Interviewer: This site mixes exposed aromatic rings with charges of both signs, so a binder has to cover greasy surface without stranding a charge. The target is a HEPN domain-containing protein from Clostridia, and the starting binder is an 88-residue minibinder.
Target sequence: MKISLAEKDVYARWISSAEDMLKMAENDRKEGFYVWSYYKSRRAAEYALKGLLRGMGILGFNEPYLLQLITRVGQEGIEFSEEVKECAKNLDKNYIIPEDGKHFESKDDQFIDAETAEQAVSWAGEIVGFIKEACC
Starting binder: MNSEEYRKKLIDFAKEAQEIVEKVKDVREKKKELKRLEKRFKRFLRRNVKNFSKENLILAEKVAFYIHYLISQAEDIIEELNEFEENQ

The two are predicted to dock like this:
């Protein structure tokens, strides 16, 4: 699959940010900051998907979840593999948007261990890698 | 530091993050201040890794996410500003 981008420079900026975030996620994982590693991994995937949409000239998406972004890309005729969709679903699993920025007052249990952080880096890497390959 | 003091410190970090968002108008400076706070928070966690309860660790993760979320909001705005500037 190959994608022609109308806004190549916009895509390049977003994907560069995604790659930086993934590098920072791996560094956080190695230092034992597993929750940051997970969240930055998810952000890397999010930026890669948004960069793809913006590179295609698409605006006006406010979807907070990766799978919704993938669905939006699919409306442009770009099909993600089921493996990549599963990566997005897994990254979205523990992502809870704070109400009024006060999620830390919630009783919801959220514990990110080393295994989850390692998986998150891998899942984000698959999404970013898929997008980069499709846009090359 | 006892468990109650630890939790108070965690909440203080979240309150500092909220103050940065409310008081710093320039979004690029806001991101810088939030990232400095994030580094301070990571150092605090590393210095206090001993025998805290699971509840304290979960609270620490919630505060970590809150700070990450605020940084993420700033990043989104900055990226939109970068696009606008490139299209000038």
């Amino acid at each position: 699959m190959k994608i022609s981008l109308a806004e190549k420079d916009v895509y390049a900026r977003w994907i560069s940010s995604a790659e930086d975030m993934l590098k920072m996620a791996e560094n956080d994982r190695k230092e034992g900051f597993y929750v940051w590693s997970y969240y930055k991994s998810r952000r890397a995937a999010e930026y890669a998907l948004k960069g793809l949409l913006r590179g295609m000239g698409i605006l006006g998406f406010n979807e907070p979840y990766l799978l919704q972004l993938i669905t939006r890309v699919g409306q442009e005729g770009i099909e993600f593999s089921e493996e990549v969709k599963e990566c997005a679903k897994n990254l979205d699993k523990n992502y809870i948007i704070p109400e009024d920025g006060k999620h830390f007052e919630s009783k919801d249990d959220q514990f990110i261990d080393a295994e989850t952080a390692e998986q998150a880096v891998s899942w984000a890497g698959e999404i970013v890698g898929f997008i980069k390959e499709a846009c090359c | 530091m006892n468990s109650e003091e630890y939790r108070k410190k965690l909440i203080d970090f979240a309150k500092e993050a909220q103050e940065i968002v409310e008081k710093v108008k320039d979004v690029r400076e806001k991101k810088k201040e939030l990232k400095r706070l994030e580094k301070r928070f990571k150092r605090f966690l590393r210095r206090n890794v001993k025998n805290f309860s699971k509840e304290n660790l979960i609270l620490a993760e919630k505060v970590a996410f809150y700070i990450h979320y605020l940084i993420s909001q700033a990043e989104d705005i900055i990226e939109e500003l970068n696009e606008f500037e490139e299209n000038q």
What does a binder face here?

Designer: On the target, Phe33, Trp36 and Phe104 offer flat greasy surface, while Asp28, Arg43 and Arg54 bring charge. The starting binder meets them mainly with its second and third helices. Structures and outcomes here are all computed, not measured: the binding effects are plausible, but they remain predictions. Each mutation is judged against the parent, meaning the best design so far.

Interviewer: The first round puts tryptophan in place of Asp76, on the binder's third helix. What happens?

Designer: Predicted binding is much weaker, so the parent stays. Asp76 forms a salt bridge with the target's Arg43 and hydrogen bonds to its Tyr47. Trp76 instead lies against the target's Trp14 and Lys50, and the binder's neighbouring Glu75 loses its own salt bridge with Arg43. The likely reason is charge: a neutral ring cannot pair with an arginine as an acid does.

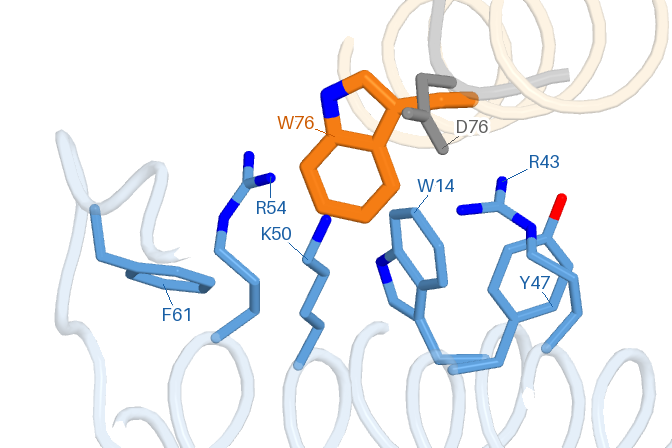
Tryptophan in place of Asp76, with the old side chain gray, the new one orange and target residues including Trp14, Arg43, Tyr47 and Lys50 in blue. The close-ups each come from a single predicted structure, whose polar contacts are dashed; only those that persist from model to model count as bonds in the text.

Interviewer: Next, tyrosine in place of Ser72, one helical turn earlier. Does a larger polar side chain work there?

Designer: The mutation is predicted to weaken binding by a large margin, and it is dropped. Ser72 hydrogen bonds to the target's Arg43 through both its backbone and its side chain. Tyr72 touches Arg43, Glu46 and Tyr47 and hydrogen bonds to Glu46 and Lys50, yet the binder's Asp76 loses its salt bridge with Arg43. Perhaps the added bulk disturbs these neighbouring contacts.

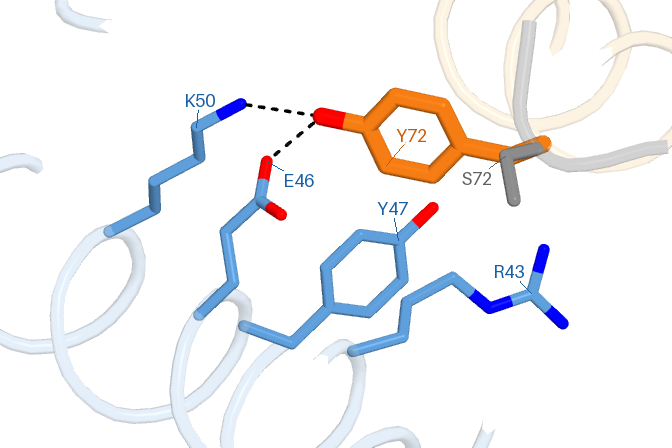
Tyrosine in place of Ser72, shown with the target's Arg43, Glu46, Tyr47 and Lys50.

Interviewer: And the opposite direction, alanine in place of Ser72?

Designer: Predicted binding is about the same, and the parent is kept. Ala72 loses the side chain's hydrogen bond to the target's Arg43 but keeps the backbone one, and still rests against that arginine. The serine hydroxyl therefore seems to add little.

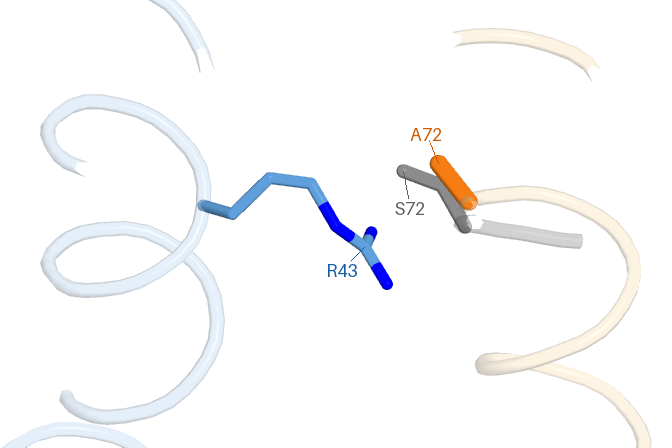
Alanine in place of Ser72, shown with the target's Arg43.

Interviewer: Now glutamine in place of Glu61, near the start of the third helix. The shape hardly changes, but the charge goes.

Designer: This is a predicted gain in binding, and the mutation is carried forward into a new parent. Glu61 touches the target's Val35 and Phe111, and its side chain hydrogen bonds to the backbone of Ile112. Gln61 keeps all of that and also touches Ile112 itself. Shedding a negative charge may help, since the target's nearby loop carries Asp108 and Asp109.

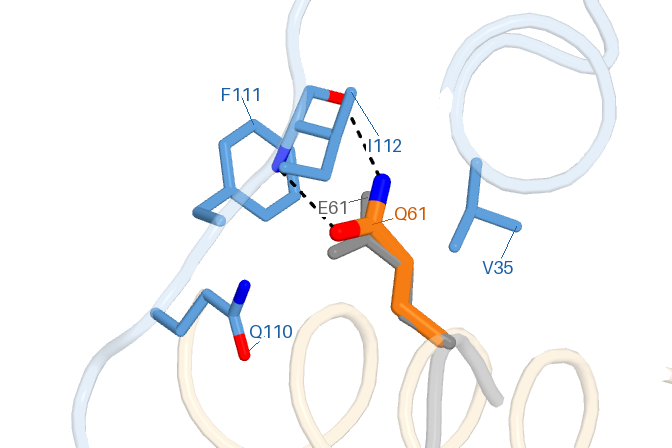
Glutamine in place of Glu61, shown with the target's Val35, Gln110, Phe111 and Ile112.

Interviewer: With Gln61 in the parent, the next round tries phenylalanine in place of Lys62.

Designer: It is predicted to impair binding severely, so Lys62 stays. In the parent, its backbone hydrogen bonds to the target's His103, its side chain hydrogen bonds to the backbone of Ser106, and it lies along Phe104. Phe62 still touches Phe104 and Ser106 but makes neither hydrogen bond. A greasy ring probably cannot replace the lysine's polar, charged end.

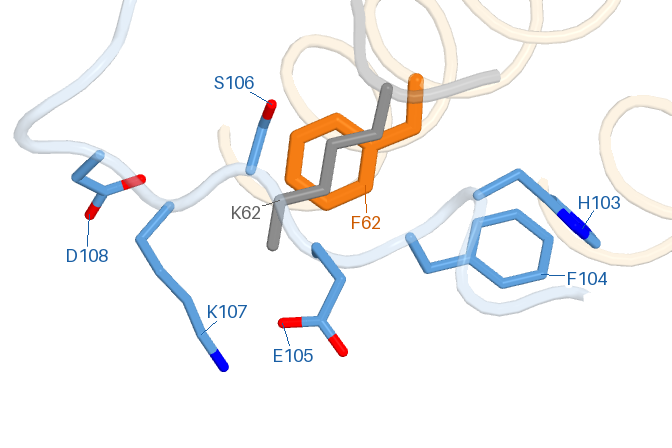
Phenylalanine in place of Lys62, shown with target residues including His103, Phe104 and Ser106.

Interviewer: Moving to the second helix: asparagine in place of Lys42?

Designer: A large predicted loss, and the parent is unchanged. Lys42 forms a salt bridge with the target's Asp28 while resting against Phe33 and Trp36, though it also sits near the like-charged Lys40. Asn42 still touches both rings and hydrogen bonds to Trp36, but the salt bridge is gone. Losing the positive charge opposite Asp28 is the likeliest cause.

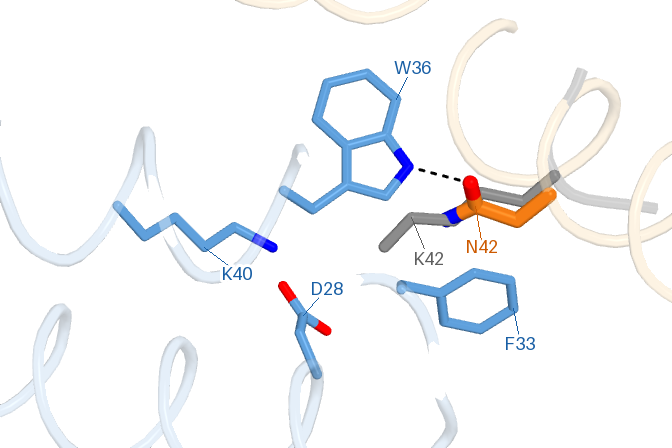
Asparagine in place of Lys42, shown with the target's Asp28, Phe33, Trp36 and Lys40.

Interviewer: What about leucine in place of Lys42, which is greasy rather than polar?

Designer: Again, predicted binding is far weaker, and the mutation is not kept. Leu42 touches the target's Trp36 but loses both Phe33 and the salt bridge with Asp28. The whole binder also shifts on the target, so individual contacts are harder to compare. The missing positive charge remains a reasonable explanation.

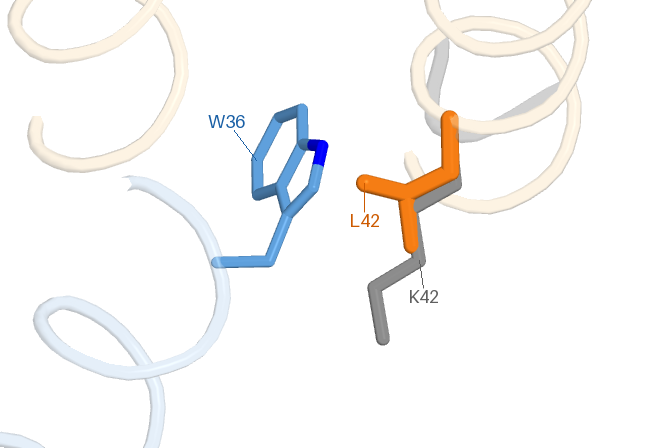
Leucine in place of Lys42, with the old binder laid onto the new pose and the target's Trp36 drawn.

Interviewer: Back to the third helix, with histidine in place of Gln61.

Designer: The mutation is predicted to weaken binding, so Gln61 remains in the parent. His61 touches the same target residues, Val35, Phe111 and Ile112, but no longer hydrogen bonds to the backbone of Ile112. That lost bond may well account for the result.

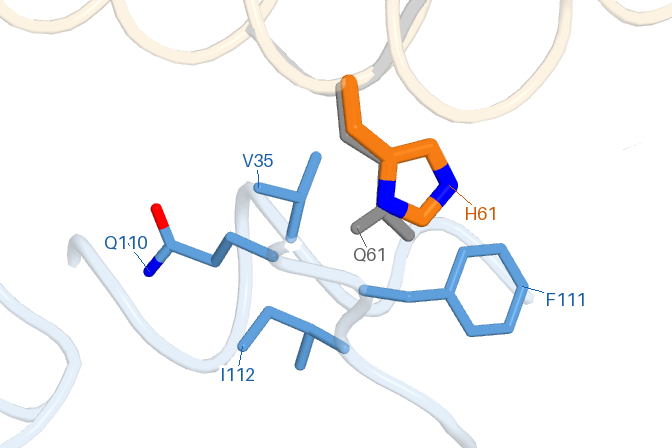
Histidine in place of Gln61, shown with the target's Val35, Gln110, Phe111 and Ile112.

Interviewer: The next round returns to the serine, with tryptophan in place of Ser72.

Designer: Binding is predicted to be much weaker, and the parent holds. Trp72 rests against the target's Arg43, as Ser72 does, and gains no other partner. Meanwhile the binder's Asp76 loses its hydrogen bond to the target's Tyr47. As with tyrosine here, sheer size is the probable problem.

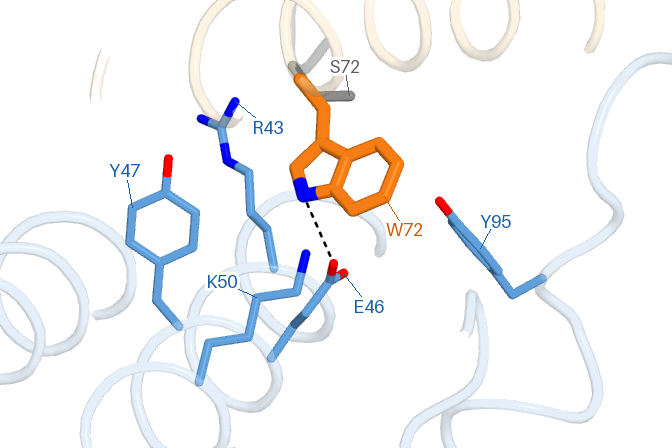
Tryptophan in place of Ser72, shown with target residues including Arg43, Glu46, Tyr47 and Lys50.

Interviewer: On the second helix, aspartate in place of Arg46 reverses a charge. How does that fare?

Designer: Very poorly in the prediction: binding is far weaker, and Arg46 stays. It forms a salt bridge with the target's Glu31 and lies against Phe33. Asp46 loses the salt bridge and keeps only a marginal contact with Phe33. An acid facing Glu31 should repel it rather than attract it, which fits the loss.

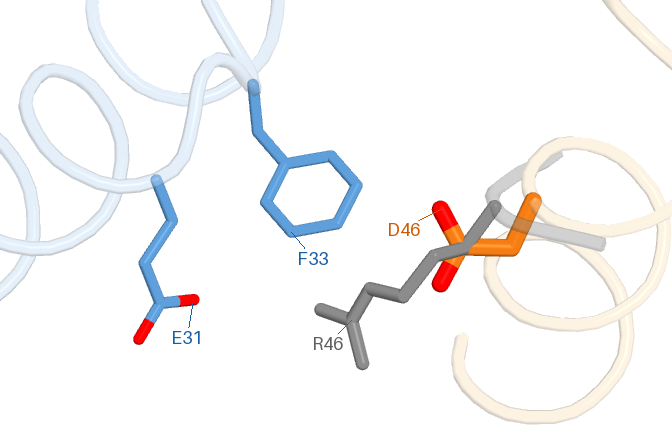
Aspartate in place of Arg46, shown with the target's Glu31 and Phe33.

Interviewer: Now alanine in place of Phe41, also on the second helix.

Designer: That is predicted to impair binding, and the parent is retained. Phe41 rests against the target's Trp36, whereas Ala41 makes no steady contact with the target at all. The simplest inference is that greasy aromatic surface is lost beside the tryptophan.

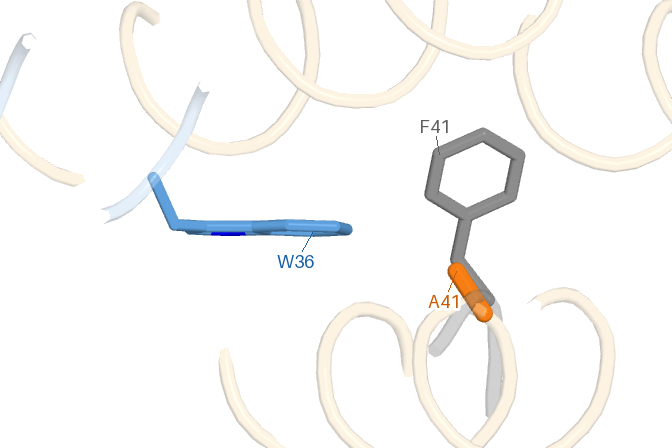
Alanine in place of Phe41, shown with the target's Trp36.

Interviewer: Aspartate in place of Glu83, toward the end of the third helix, keeps the charge but shortens the side chain.

Designer: No real change in predicted binding, so the parent stands. Glu83 touches the target's Val10 and forms a salt bridge with Arg54. Asp83 keeps that salt bridge, adds one with Arg13 and hydrogen bonds to Trp14, but loses Val10. Either acid seems able to serve these arginines.

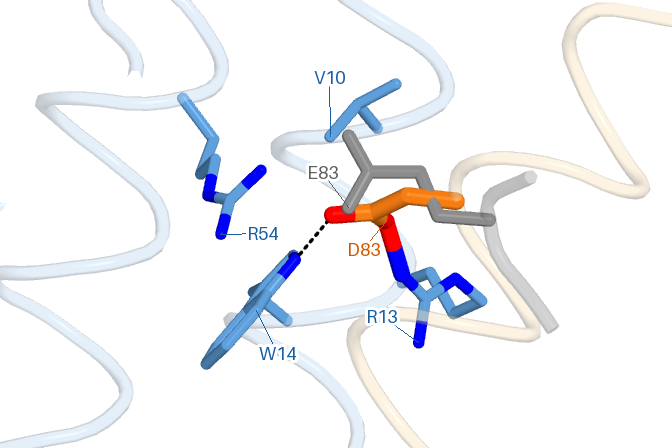
Aspartate in place of Glu83, shown with the target's Val10, Arg13, Trp14 and Arg54.

Interviewer: And aspartate in place of His68, in the middle of that helix?

Designer: Predicted binding barely moves, and His68 is kept. It touches the target's Trp36 and Lys40. Asp68 still touches Trp36 and forms a salt bridge with Lys40. The contacts alone don't explain why this new charge pair brings no predicted gain.

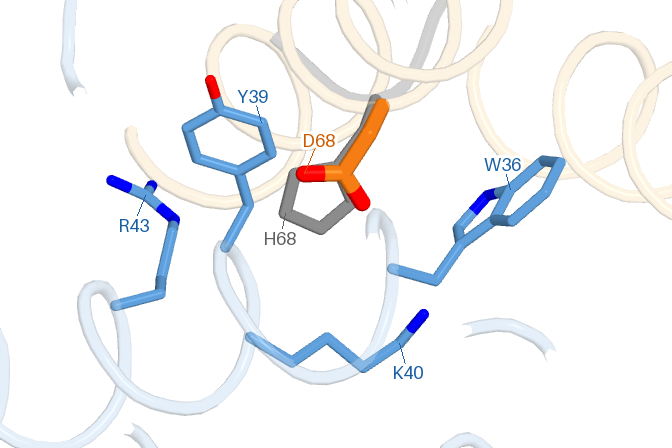
Aspartate in place of His68, shown with the target's Trp36, Tyr39, Lys40 and Arg43.

Interviewer: The same position again, this time with tyrosine in place of His68.

Designer: Predicted binding is stronger, and Tyr68 joins Gln61 in the new parent. Where His68 touches only the target's Trp36 and Lys40, Tyr68 reaches Trp36, Tyr39, Lys40 and Arg43, and hydrogen bonds to Arg43. A larger aromatic side chain with a polar end plausibly suits this mix of rings and positive charges.

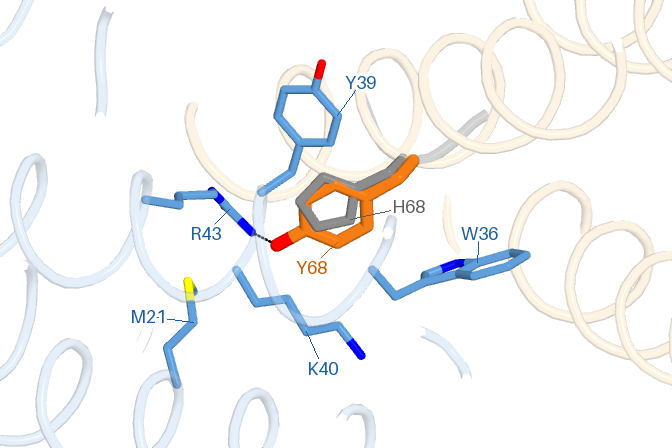
Tyrosine in place of His68, shown with target residues including Trp36, Tyr39, Lys40 and Arg43.

Interviewer: From that parent, the next round tries phenylalanine in place of Leu59, early in the third helix.

Designer: The prediction shows essentially no difference, so Leu59 remains. Both side chains lie against the target's Phe104. Either greasy group appears to do the job, and the added ring brings no new partner.

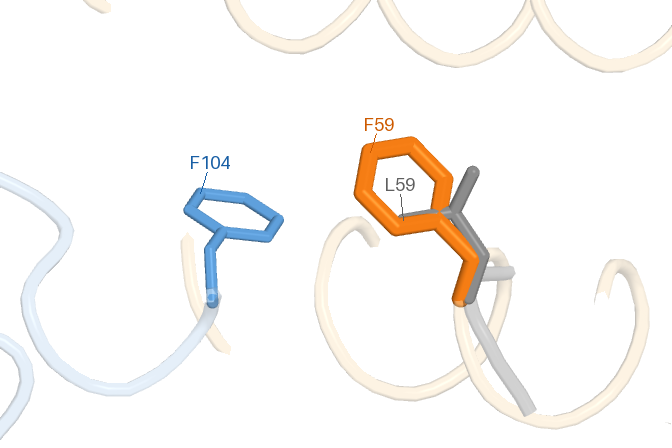
Phenylalanine in place of Leu59, shown with the target's Phe104.

Interviewer: Then methionine in place of Lys42, a long side chain without the charge.

Designer: A predicted loss, plain rather than large, and Lys42 stays. Met42 still touches the target's Phe33 and Trp36 but has no salt bridge with Asp28. The binder's Tyr68 also loses its contact with Trp36 and its hydrogen bond to Arg43. As with asparagine and leucine, the missing positive charge is the likely common cause.

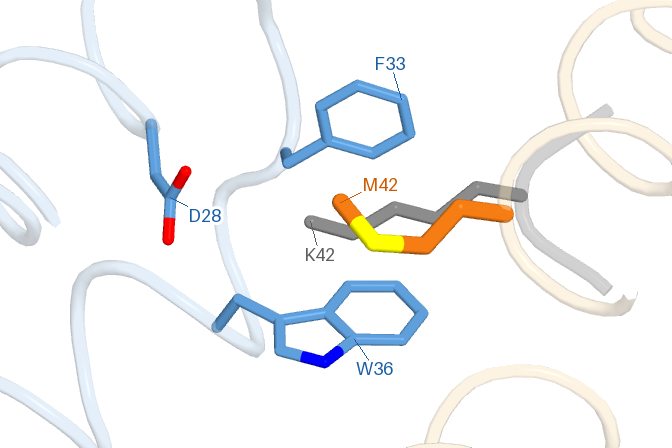
Methionine in place of Lys42, shown with the target's Asp28, Phe33 and Trp36.

Interviewer: Near the binder's tail, glutamine in place of Glu86?

Designer: Predicted binding is about level, and the parent is unchanged. Glu86 forms a salt bridge with the target's Arg13, while Gln86 has no lasting contact with the target. This charge pair, at the edge of the interface, therefore seems to contribute little.

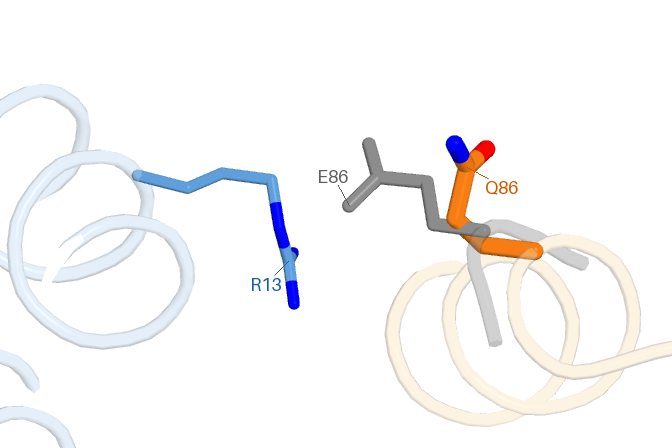
Glutamine in place of Glu86, shown with the target's Arg13.

Interviewer: And aspartate in place of Glu86?

Designer: Here too, the predicted effect is negligible, so the glutamate stays. Asp86 keeps the salt bridge with the target's Arg13. With the bridge or without it, the prediction hardly moves, which again suggests a tolerant position.

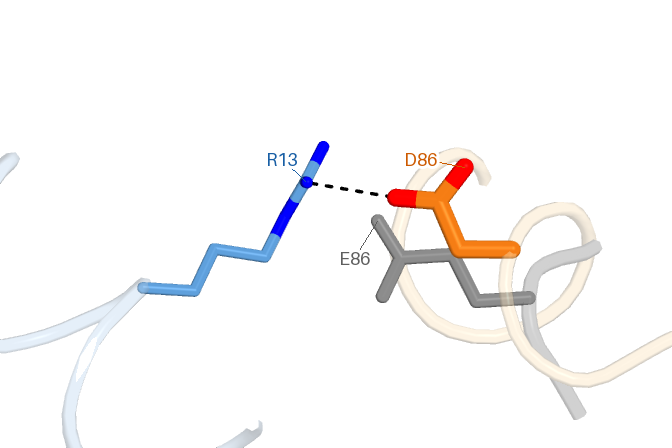
Aspartate in place of Glu86, shown with the target's Arg13.

Interviewer: Next, glutamate in place of Ala64, on the third helix.

Designer: The mutation is predicted to weaken binding greatly, and it is rejected. Ala64 sits against the target's Val35 and Trp36. Glu64 still touches both and hydrogen bonds to Trp36, but the binder's Phe65 loses the target's Tyr95 and Pro98. A larger, charged side chain probably fits badly against this greasy surface.

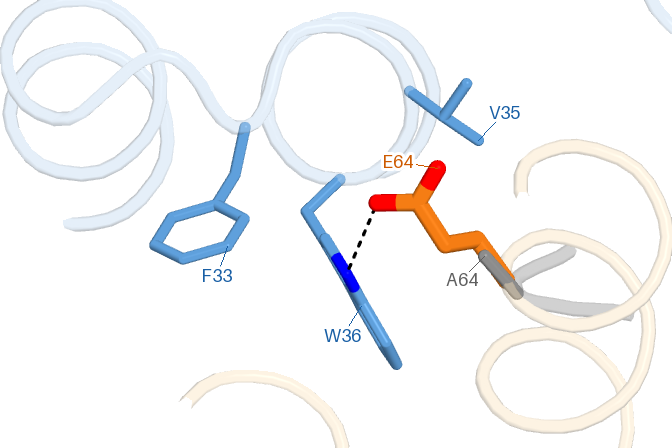
Glutamate in place of Ala64, shown with the target's Phe33, Val35 and Trp36.

Interviewer: Where does that leave the design?

Designer: The best design is the parent carrying two mutations, glutamine in place of Glu61 and tyrosine in place of His68. Its predicted binding is much stronger than the starting design's, and each mutation shows a predicted gain in its own round.
Final design: MNSEEYRKKLIDFAKEAQEIVEKVKDVREKKKELKRLEKRFKRFLRRNVKNFSKENLILAQKVAFYIYYLISQAEDIIEELNEFEENQ

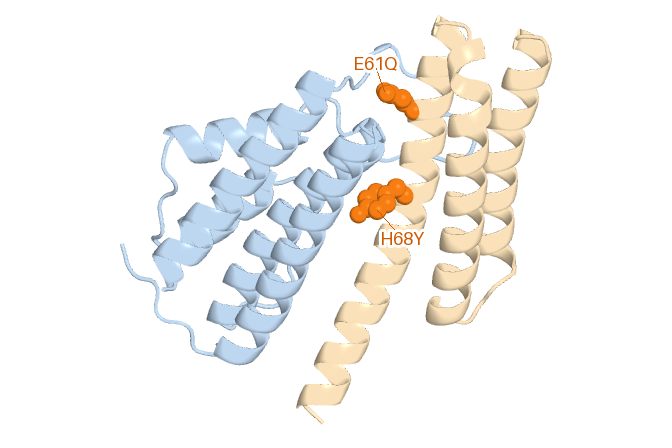
The whole final complex, with the target pale blue, the binder pale orange and the side chains that differ from the start as orange spheres.

Interviewer: So what does this target want from a binder?

Designer: On the second helix, the predictions favor a positive charge at position 42, where lysine pairs with the target's Asp28 and lies along Phe33 and Trp36; asparagine, leucine and methionine all lose out. They also favor arginine over aspartate at 46, near the target's Glu31, and an aromatic ring rather than alanine at 41, against Trp36.

Interviewer: And the third helix?

Designer: At 61, a neutral side chain that hydrogen bonds to the backbone of the target's Ile112 does best, with glutamine ahead of both glutamate and histidine. Lysine is preferred to phenylalanine at 62. Position 64 favors small alanine over glutamate, beside Val35 and Trp36. Tyrosine at 68 is the clearest opportunity, spanning Trp36, Tyr39, Lys40 and Arg43. Position 72 should stay small, since serine and alanine are predicted to be equivalent while tyrosine and tryptophan cost a great deal. At 76, an acid facing the target's Arg43 is much preferred to tryptophan.

Interviewer: Where is there freedom?

Designer: Leucine and phenylalanine look interchangeable at 59, against the target's Phe104, as do glutamate and aspartate at 83, near Arg54. Position 86 tolerates even the loss of its charge. The mistakes to avoid are removing a charge that has a partner in the core of the site, forcing bulk in beside Arg43 at position 72, and counting contacts as if each were worth the same. Several mutations here gain a hydrogen bond or a salt bridge and still show no predicted benefit.